The target was a putative restriction endonuclease domain-containing protein from the Bacteroidota/Chlorobiota group.

Target sequence: MELEFPVVLKKLEVMTDDEFFAFCQANDSLELERDKNGNIVIVSPTGSKTGLRNVTLVGELYAWNKYHEFGYVFDSSTGFKLPNGATRSPDVAWIQKDRWEAIPEEQQEKFAPLCPDFVIELRSASDDLTYLQNKMEEYRENGCQLGWLIDRKGQQVFVYRPDQPVETIATFTQTLTAEPVLPGFTFDLTLLTR

Starting nanobody, numbered sequentially along the chain: QVQLQESGGGLVQPGGSLRLSCAASGSISSIDLMGWYRQVPGKERELVATIFKSGRGFFADSARGRFTISRGNAKNTVYLQMNNLKPEDTAVYYCWSIYVDEGVSMTWGQGTQVTVSS

Computed backbone of the complex, before any changes:
């Protein structure tokens, strides 16, 4: 039987937050998360094309955010401790200014204890769609106000908002909007087809 | 490509001990994780113990307190010391590894049988 990413190491001892942070630093060649039950999750590696697409997403959001200064943008190297106890690293995250600035500086240097207001997950070739859909529901249940799950193979984007059914956008020929969470932010999906 | 070879399985009485070894060979620039799964016929493989590159080891509840995991000084061998063995520990034990070459890869050994019976 082949193991597929993500690899969840179930039924092992649970680490404290400080132990987990130090553990991630000591094992920095792996991309590590922690689920709500404390299980270590080894996530799929990032290929060169996925890195290009991640930078495109971060760059477009950063340009918007730099002009408006409504919050802070975070890339895939950032982990967040969610209210349910999970530690997750979305491909792109955005947090409202007041929410981020309320976090003590010591915690800002580790896995900050909050769920981002906006997250993007970009599905790579090795990612299981159902797993990512469950992650997006987890973000929504933990306070995320807008989520995009981008399934690039020219297929679809799933849009997650509180108290609404998941919207599916079945084309990559259009521009996504992020109202009202990110006023004026738009993203041209054709940028991910290059 | 990393290849894994298990050894040290066998027949043992309840309460006895066995030491499993897993030797990694091939193009080895970094092995980030080595560990052991076990499989009872007709059931899914279950994680027993793992040890990360940092030297931090983790154990399933069924193994904690009875098993220890370590890496040899050559860093390409992992050992599973199994003490106070019980009939429910009877399984095929598979070495498993995650390693980095051009990306992150996973591989399995061929397995070694452990049988605990009187």
């Amino acid at each position: 039987m082949e193991l597929e990413f993500p690899v969840v190491l179930k039924k092992l001892e649970v680490m404290t937050d400080d132990e987990f942070f130090a553990f991630c630093q000591a094992n920095d060649s792996l991309e590590l998360e922690r689920d709500k039950n404390g299980n270590i999750v080894i996530v799929s590696p990032t290929g060169s094309k996925t890195g290009l697409r991640n930078v495109t997403l971060v760059g477009e959001l950063y340009a918007w955010n730099k002009y408006h200064e409504f919050g802070y943008v975070f890339d895939s190297s950032t982990g967040f401790k969610l209210p349910n106890g999970a530690t997750r690293s979305p491909d792109v995250a955005w947090i409202q200014k007041d929410r981020w600035e309320a976090i003590p500086e010591e915690q800002q240097e580790k896995f900050a204890p909050l769920c981002p207001d906006f997250v993007i997950e970009l599905r790579s070739a090795s990612d299981d769609l159902t797993y990512l859909q469950n992650k997006m529901e987890e973000y929504r249940e933990n306070g995320c106000q807008l989520g995009w799950l981008i399934d690039r193979k020219g297929q679809q984007v799933f849009v997650y908002r509180p108290d609404q059914p998941v919207e599916t956008i079945a084309t990559f020929t259009q521009t996504l909007t992020a109202e009202p969470v990110l006023p004026g932010f738009t993203f041209d999906l054709t940028l991910l087809t290059r | 490509q990393v290849q894994l070879q298990e050894s040290g399985g066998g027949l043992v009485q309840p309460g006895g001990s066995l030491r499993l070894s897993c030797a990694a060979s091939g193009s080895i620039s970094s092995i980030d994780l080595m560990g052991w799964y076990r499989q009872v016929p007709g059931k899914e493989r279950e994680l027993v113990a793992t040890i990360f590159k940092s030297g931090r080891g983790f154990f399933a509840d069924s193994a904690r307190g009875r098993f220890t995991i370590s890496r040899g000084n050559a860093k390409n061998t992992v050992y599973l010391q199994m003490n106070n063995l019980k009939p429910e520990d009877t399984a095929v034990y598979y070495c498993w590894s995650i390693y980095v070459d051009e990306g992150v890869s996973m591989t399995w050994g061929q397995g070694t049988q452990v049988t605990v019976s009187s």

All structures and binding effects here were predicted from modelled interfaces, not measured.

## Mutant 1

The edits were p.Phe52Ile/p.Phe59His, in CDR2. Phe52 lay against target Leu9, Phe23, Asn27 and Leu30, while Phe59 only grazed the target. The model said the pair left the interface about as strong, and the starting design remained the parent. Ile52 traded both target leucines for Ala26, and His59 hydrogen-bonded to target Glu13, so gains and losses may have cancelled.

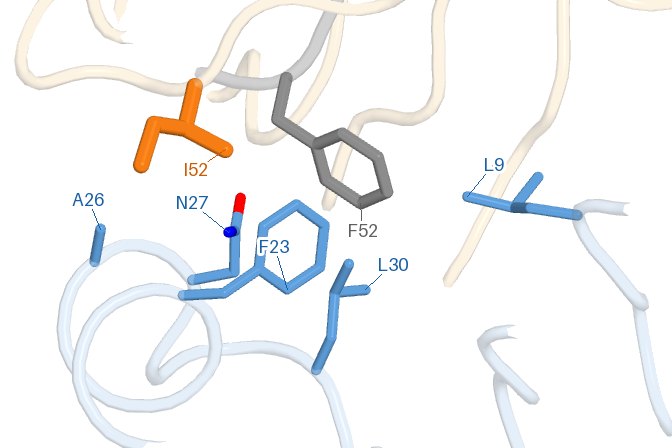
p.Phe52Ile near target Leu9, Phe23 and Leu30, with the old side chain gray, the new one orange and target residues blue. In every panel, a dashed line is a polar contact in that particular model; a bond that most other predictions lack is treated as absent in the text.

## Mutant 2

In p.Thr50Gln/p.Arg56Gly, Thr50 had brushed target Leu9 and Leu12, and Arg56 had rested on target Met15 and Phe23. The pair was predicted to be strongly unfavorable for binding. No reliable pose emerged. Glutamine may have been too long and polar beside the leucines, or glycine may have left Phe23 uncovered.

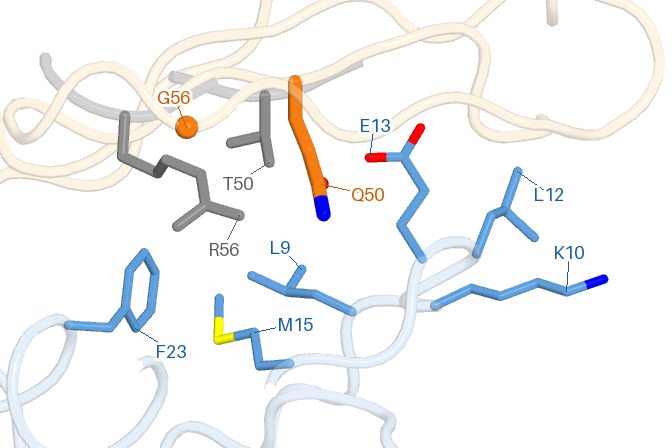
p.Thr50Gln/p.Arg56Gly near target Leu12, Met15 and Phe23.

## Mutant 3

With p.Phe58Tyr/p.Ile98Met, the replaced residues were Phe58, set among target Leu12, Glu13, Met15, Phe23 and Ile40, and CDR3's Ile98, against target Ile42. Predicted association was heavily disfavored relative to the parent. The complex could not be modelled confidently. A hydroxyl may have suited the largely nonpolar patch at 58 poorly, though Met98 could also have contributed.

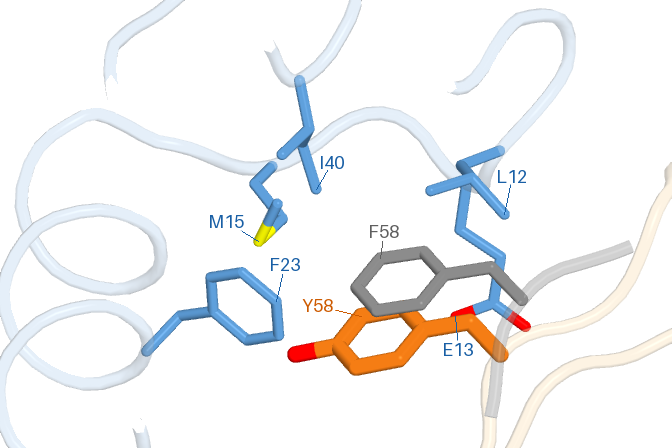
p.Phe58Tyr near target Leu12, Met15, Phe23 and Ile40.

## Mutant 4

The edits p.Leu33His/p.Phe52Leu/p.Phe58Ala replaced CDR1's Leu33, which skimmed target Ile42, and both phenylalanines flanking target Phe23. Computed scoring placed the mutant far below the parent. No dependable pose was found, plausibly because shrinking both aromatics removed too much hydrophobic surface.

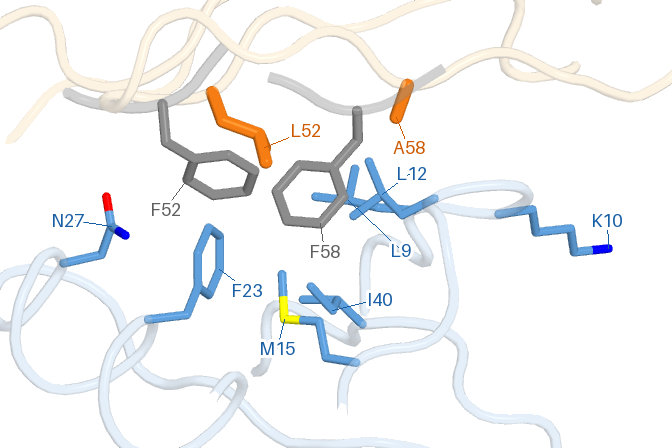
p.Phe52Leu/p.Phe58Ala near target Leu9, Leu12 and Phe23.

## Mutant 5

In p.Phe58Leu/p.Met106Glu, Phe58 had occupied the patch around target Leu12 and Phe23, and CDR3's Met106 had touched target Leu3, Glu4, Phe5 and Val7. The pair seemed to help predicted binding, and this mutant became the parent. Leu58 retained target Leu12, Glu13 and Phe23, while Glu106 kept only Leu3. The thinner contacts did not explain the gain, though a flexible aliphatic side chain may have fitted better at 58.

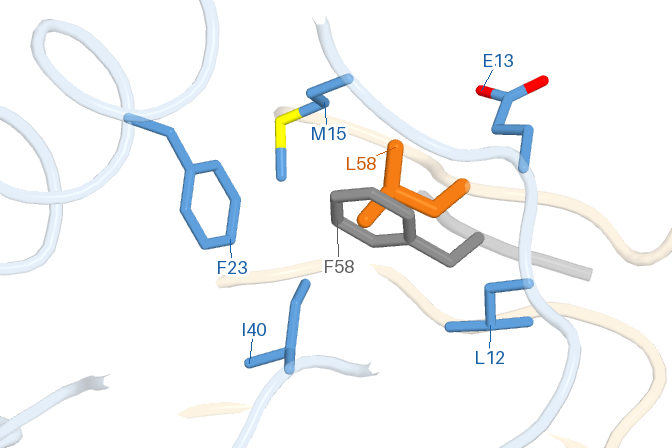
p.Phe58Leu near target Leu12, Glu13 and Phe23.

## Mutant 6

Before p.Leu33Ile/p.Gly103Tyr/p.Val104Ala, Leu33 lightly touched target Leu9, Leu30 and Ile42, Gly103 had no stable partner, and Val104 met target Phe5 and Pro45. The mutant was predicted to bind more tightly and became the parent. Ile33 settled onto target Leu30 and Ile42, and Tyr103 reached target Glu2 and Ser126. Ala104 kept Phe5 and formed a backbone hydrogen bond with target Leu3. CDR3 may have seated better along the target's N-terminal strand, but no edit was tested alone.

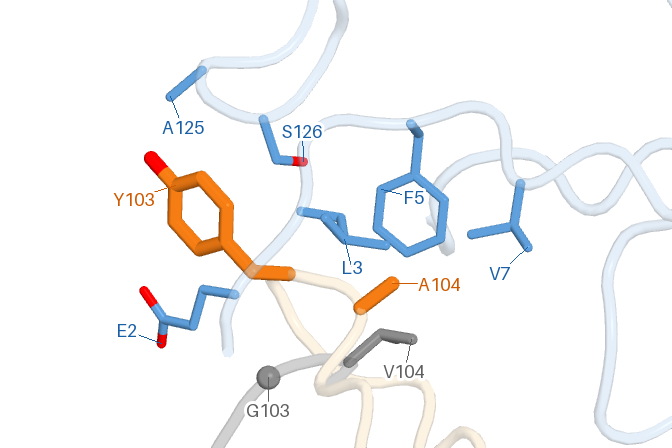
p.Gly103Tyr/p.Val104Ala near target Glu2, Leu3, Phe5 and Ser126, with the old binder laid onto the new pose.

## Mutant 7

In p.Asp32Trp/p.Phe59Tyr/p.Glu106Leu, Asp32 had touched target Leu30, and Phe59 had hydrogen-bonded through its backbone to target Glu13. Glu106 had contacted target Leu3 and shared a backbone bond with Met1. The model said the edits weakened the interface. Trp32 added target Phe5 and Pro45, and Tyr59 kept its bonds, but Leu106 lost the Met1 bond. Binder Ile33 also left target Leu30, so the bulky indole may have displaced useful packing.

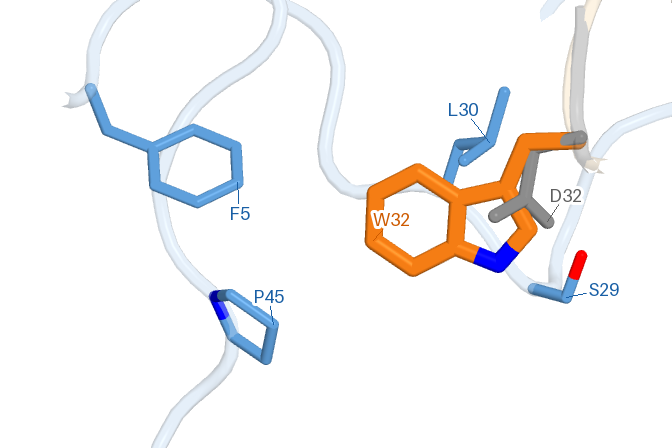
p.Asp32Trp near target Phe5, Leu30 and Pro45.

## Mutant 8

The edits p.Leu58Tyr/p.Tyr103Glu changed Leu58, which in the parent met target Leu12, Glu13, Met15 and Phe23, and Tyr103, on target Glu2 and Ser126. They were predicted to be very unfavorable for binding. Tyr58 kept the same neighbors, but binder Ser54 lost its hydrogen bonds to target Asn27, and Glu103 merely grazed target Pro45. Crowding at 58 and repulsion from target Glu2 were both plausible.

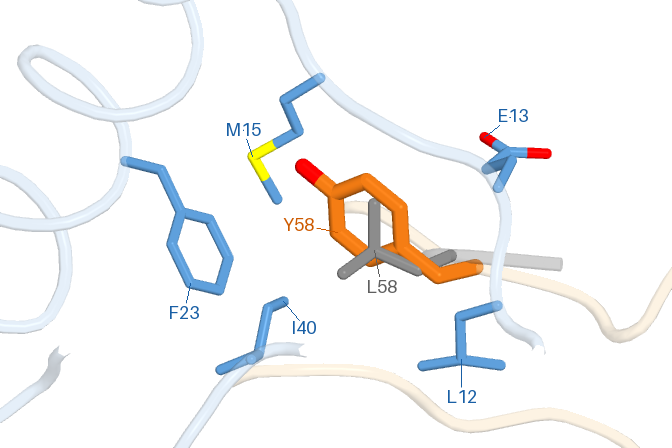
p.Leu58Tyr near target Leu12, Met15 and Phe23.

## Mutant 9

For p.Arg56Ile/p.Gly57Thr, the old residues were Arg56, on target Phe23, and Gly57, just within reach of target Glu13. Modelled association was on par with the parent. Both replacements kept those contacts, suggesting that position 56 supplied nonpolar packing and did not need its charge.

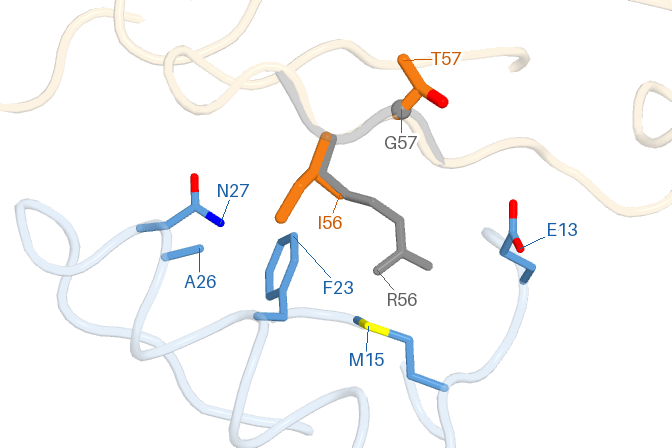
p.Arg56Ile/p.Gly57Thr near target Glu13 and Phe23.

## Mutant 10

In p.Arg56Leu/p.Asp101Ser/p.Tyr103Arg, Arg56 had covered target Phe23, Asp101 had skirted target Phe5 and Pro45, and Tyr103 had met target Glu2 and Ser126. Computed scoring put the mutant level with the parent. All these contacts survived, and Arg103 added a salt bridge to Glu2. Such an exposed ion pair may have gained little over contact with water.

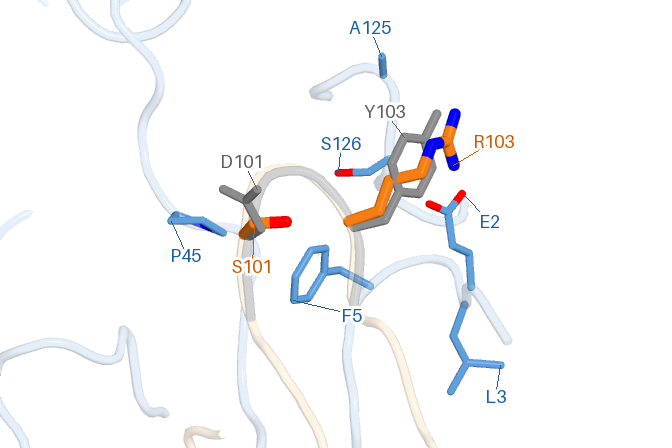
p.Asp101Ser/p.Tyr103Arg near target Glu2, Phe5, Pro45 and Ser126.

## Mutant 11

The pair p.Phe52Tyr/p.Leu58Met altered both sides of target Phe23, where Phe52 also touched target Leu9, Asn27 and Leu30, and Leu58 touched target Leu12, Glu13 and Met15. It seemed not to matter for predicted binding. Tyr52 kept only Leu9 and Phe23, while Met58 added target Ile40. Flexible, nonpolar methionine apparently stood in for leucine.

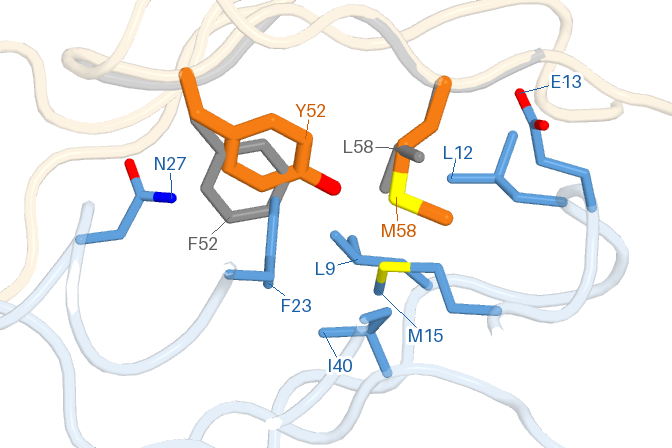
p.Phe52Tyr/p.Leu58Met near target Leu9, Phe23 and Ile40.

## Mutant 12

With p.Arg56Ile/p.Asp101Gly, Arg56 had again started on target Phe23, and Asp101 at the fringe of target Phe5 and Pro45. The mutant was expected to bind much like the parent. Ile56 held Phe23, and Gly101 stayed peripheral, suggesting that the aspartate contributed little.

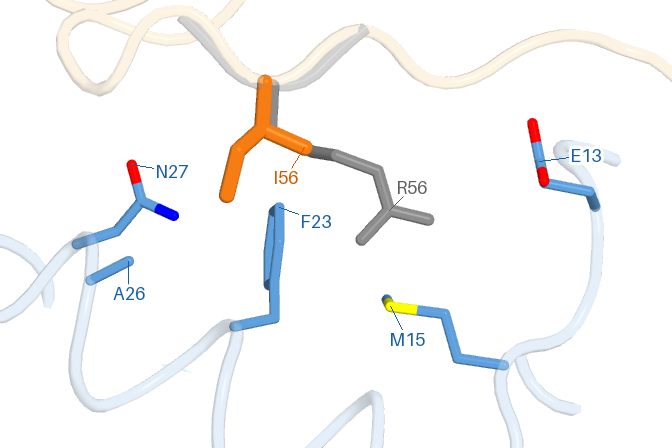
p.Arg56Ile near target Met15 and Phe23.

## Mutant 13

In p.Phe59Trp/p.Val100Met, Phe59 had made backbone hydrogen bonds to target Glu13, and Val100 had nestled among target Phe5, Leu30 and Pro45. According to the model, the pair weakened the interface. Met100 kept those neighbors, but Trp59 held only part of the Glu13 bonding, and binder Glu102 lost its backbone bond to target Ser126. The larger side chains may have nudged both loops out of position.

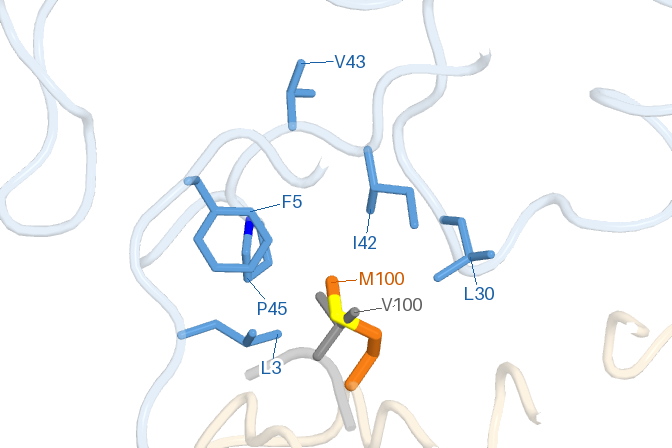
p.Val100Met near target Phe5, Leu30 and Pro45.

## Mutant 14

The edits p.Phe52Trp/p.Leu58Trp replaced Phe52, between target Leu9, Phe23 and Leu30, and Leu58, between target Leu12 and Phe23. They were computed to be highly unfavorable for binding. Trp52 reached target Leu32 and Ile40 but left Leu30, while Trp58 and binder Thr50 both lost target Leu12. Two indoles probably overfilled the space around Phe23.

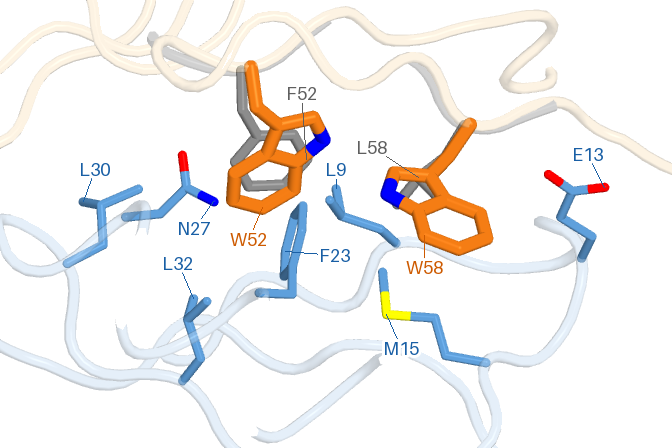
p.Phe52Trp/p.Leu58Trp near target Leu9, Met15, Phe23 and Leu32.

## Mutant 15

Before p.Ser54Ala/p.Tyr103Arg, Ser54 touched target Ala26 and hydrogen-bonded to Asn27, while Tyr103 lay on target Glu2 and Ser126. Predicted association matched the parent's. Ala54 kept Ala26 and the backbone bond to Asn27, and Arg103 retained only Glu2. The serine hydroxyl therefore looked dispensable.

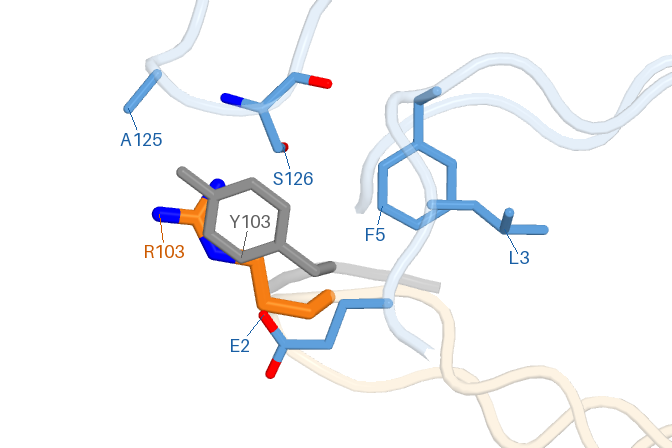
p.Tyr103Arg near target Glu2 and Ser126.

## Mutant 16

In p.Phe52Ala/p.Leu58Phe/p.Tyr103Phe, Phe52 had spanned target Leu9, Phe23, Asn27 and Leu30. Leu58 had occupied the target's Leu12 patch, and Tyr103 had met its Glu2 and Ser126. Computed scoring placed the mutant far below the parent. Phe58 and Phe103 preserved their contacts, but Ala52 reached only Phe23. A cavity at 52 was a likely cause, although restoring Phe58 may also have cost something.

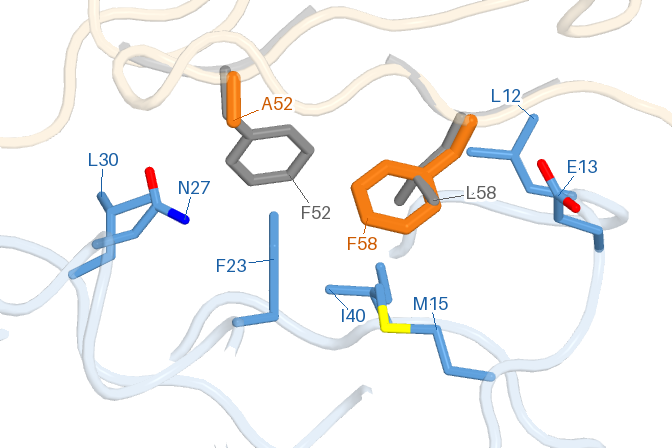
p.Phe52Ala/p.Leu58Phe near target Leu12, Phe23 and Leu30.

## Final design and target preferences

Mutant 6 was the best overall, carrying p.Leu33Ile/p.Phe58Leu/p.Gly103Tyr/p.Val104Ala/p.Met106Glu. Its interface was modelled with confidence, and its predicted binding was far better than the start's.

Final sequence: QVQLQESGGGLVQPGGSLRLSCAASGSISSIDIMGWYRQVPGKERELVATIFKSGRGLFADSARGRFTISRGNAKNTVYLQMNNLKPEDTAVYYCWSIYVDEYASETWGQGTQVTVSS

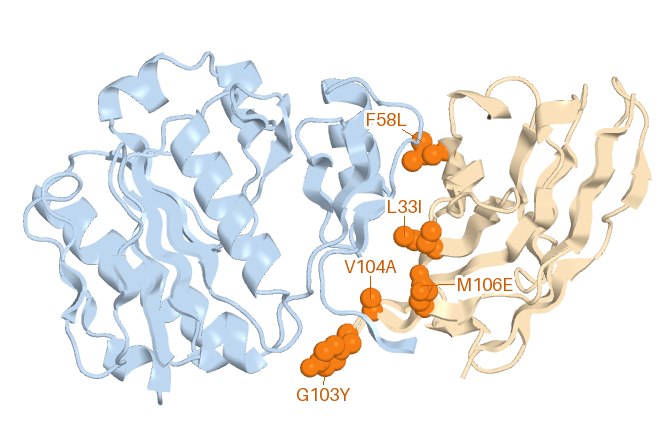
The whole final complex, with the target pale blue, the binder pale orange and side chains differing from the start as orange spheres.

The predictions favored well-sized hydrophobic side chains around target Phe23: phenylalanine at binder position 52, with tyrosine or isoleucine tolerated, and leucine or methionine at 58. Position 56 accepted arginine, isoleucine or leucine. Binder Ile33 and Val100 covered the target's Leu30, Ile42 and Phe5 surface.

Backbone hydrogen bonds tied binder positions 54 and 59 to target Asn27 and Glu13, and Ala104 and Glu106 to the target's N-terminal strand. Tyrosine or arginine suited position 103 beside target Glu2, while 101 needed no particular side chain.

The predictions disfavored mutants with tyrosine, tryptophan or alanine at 58, alanine or tryptophan at 52, glutamate at 103, Gln50 paired with Gly56, or added bulk at 32, 59 and 100. Because edits always came in combination, these single-position preferences remained inferences.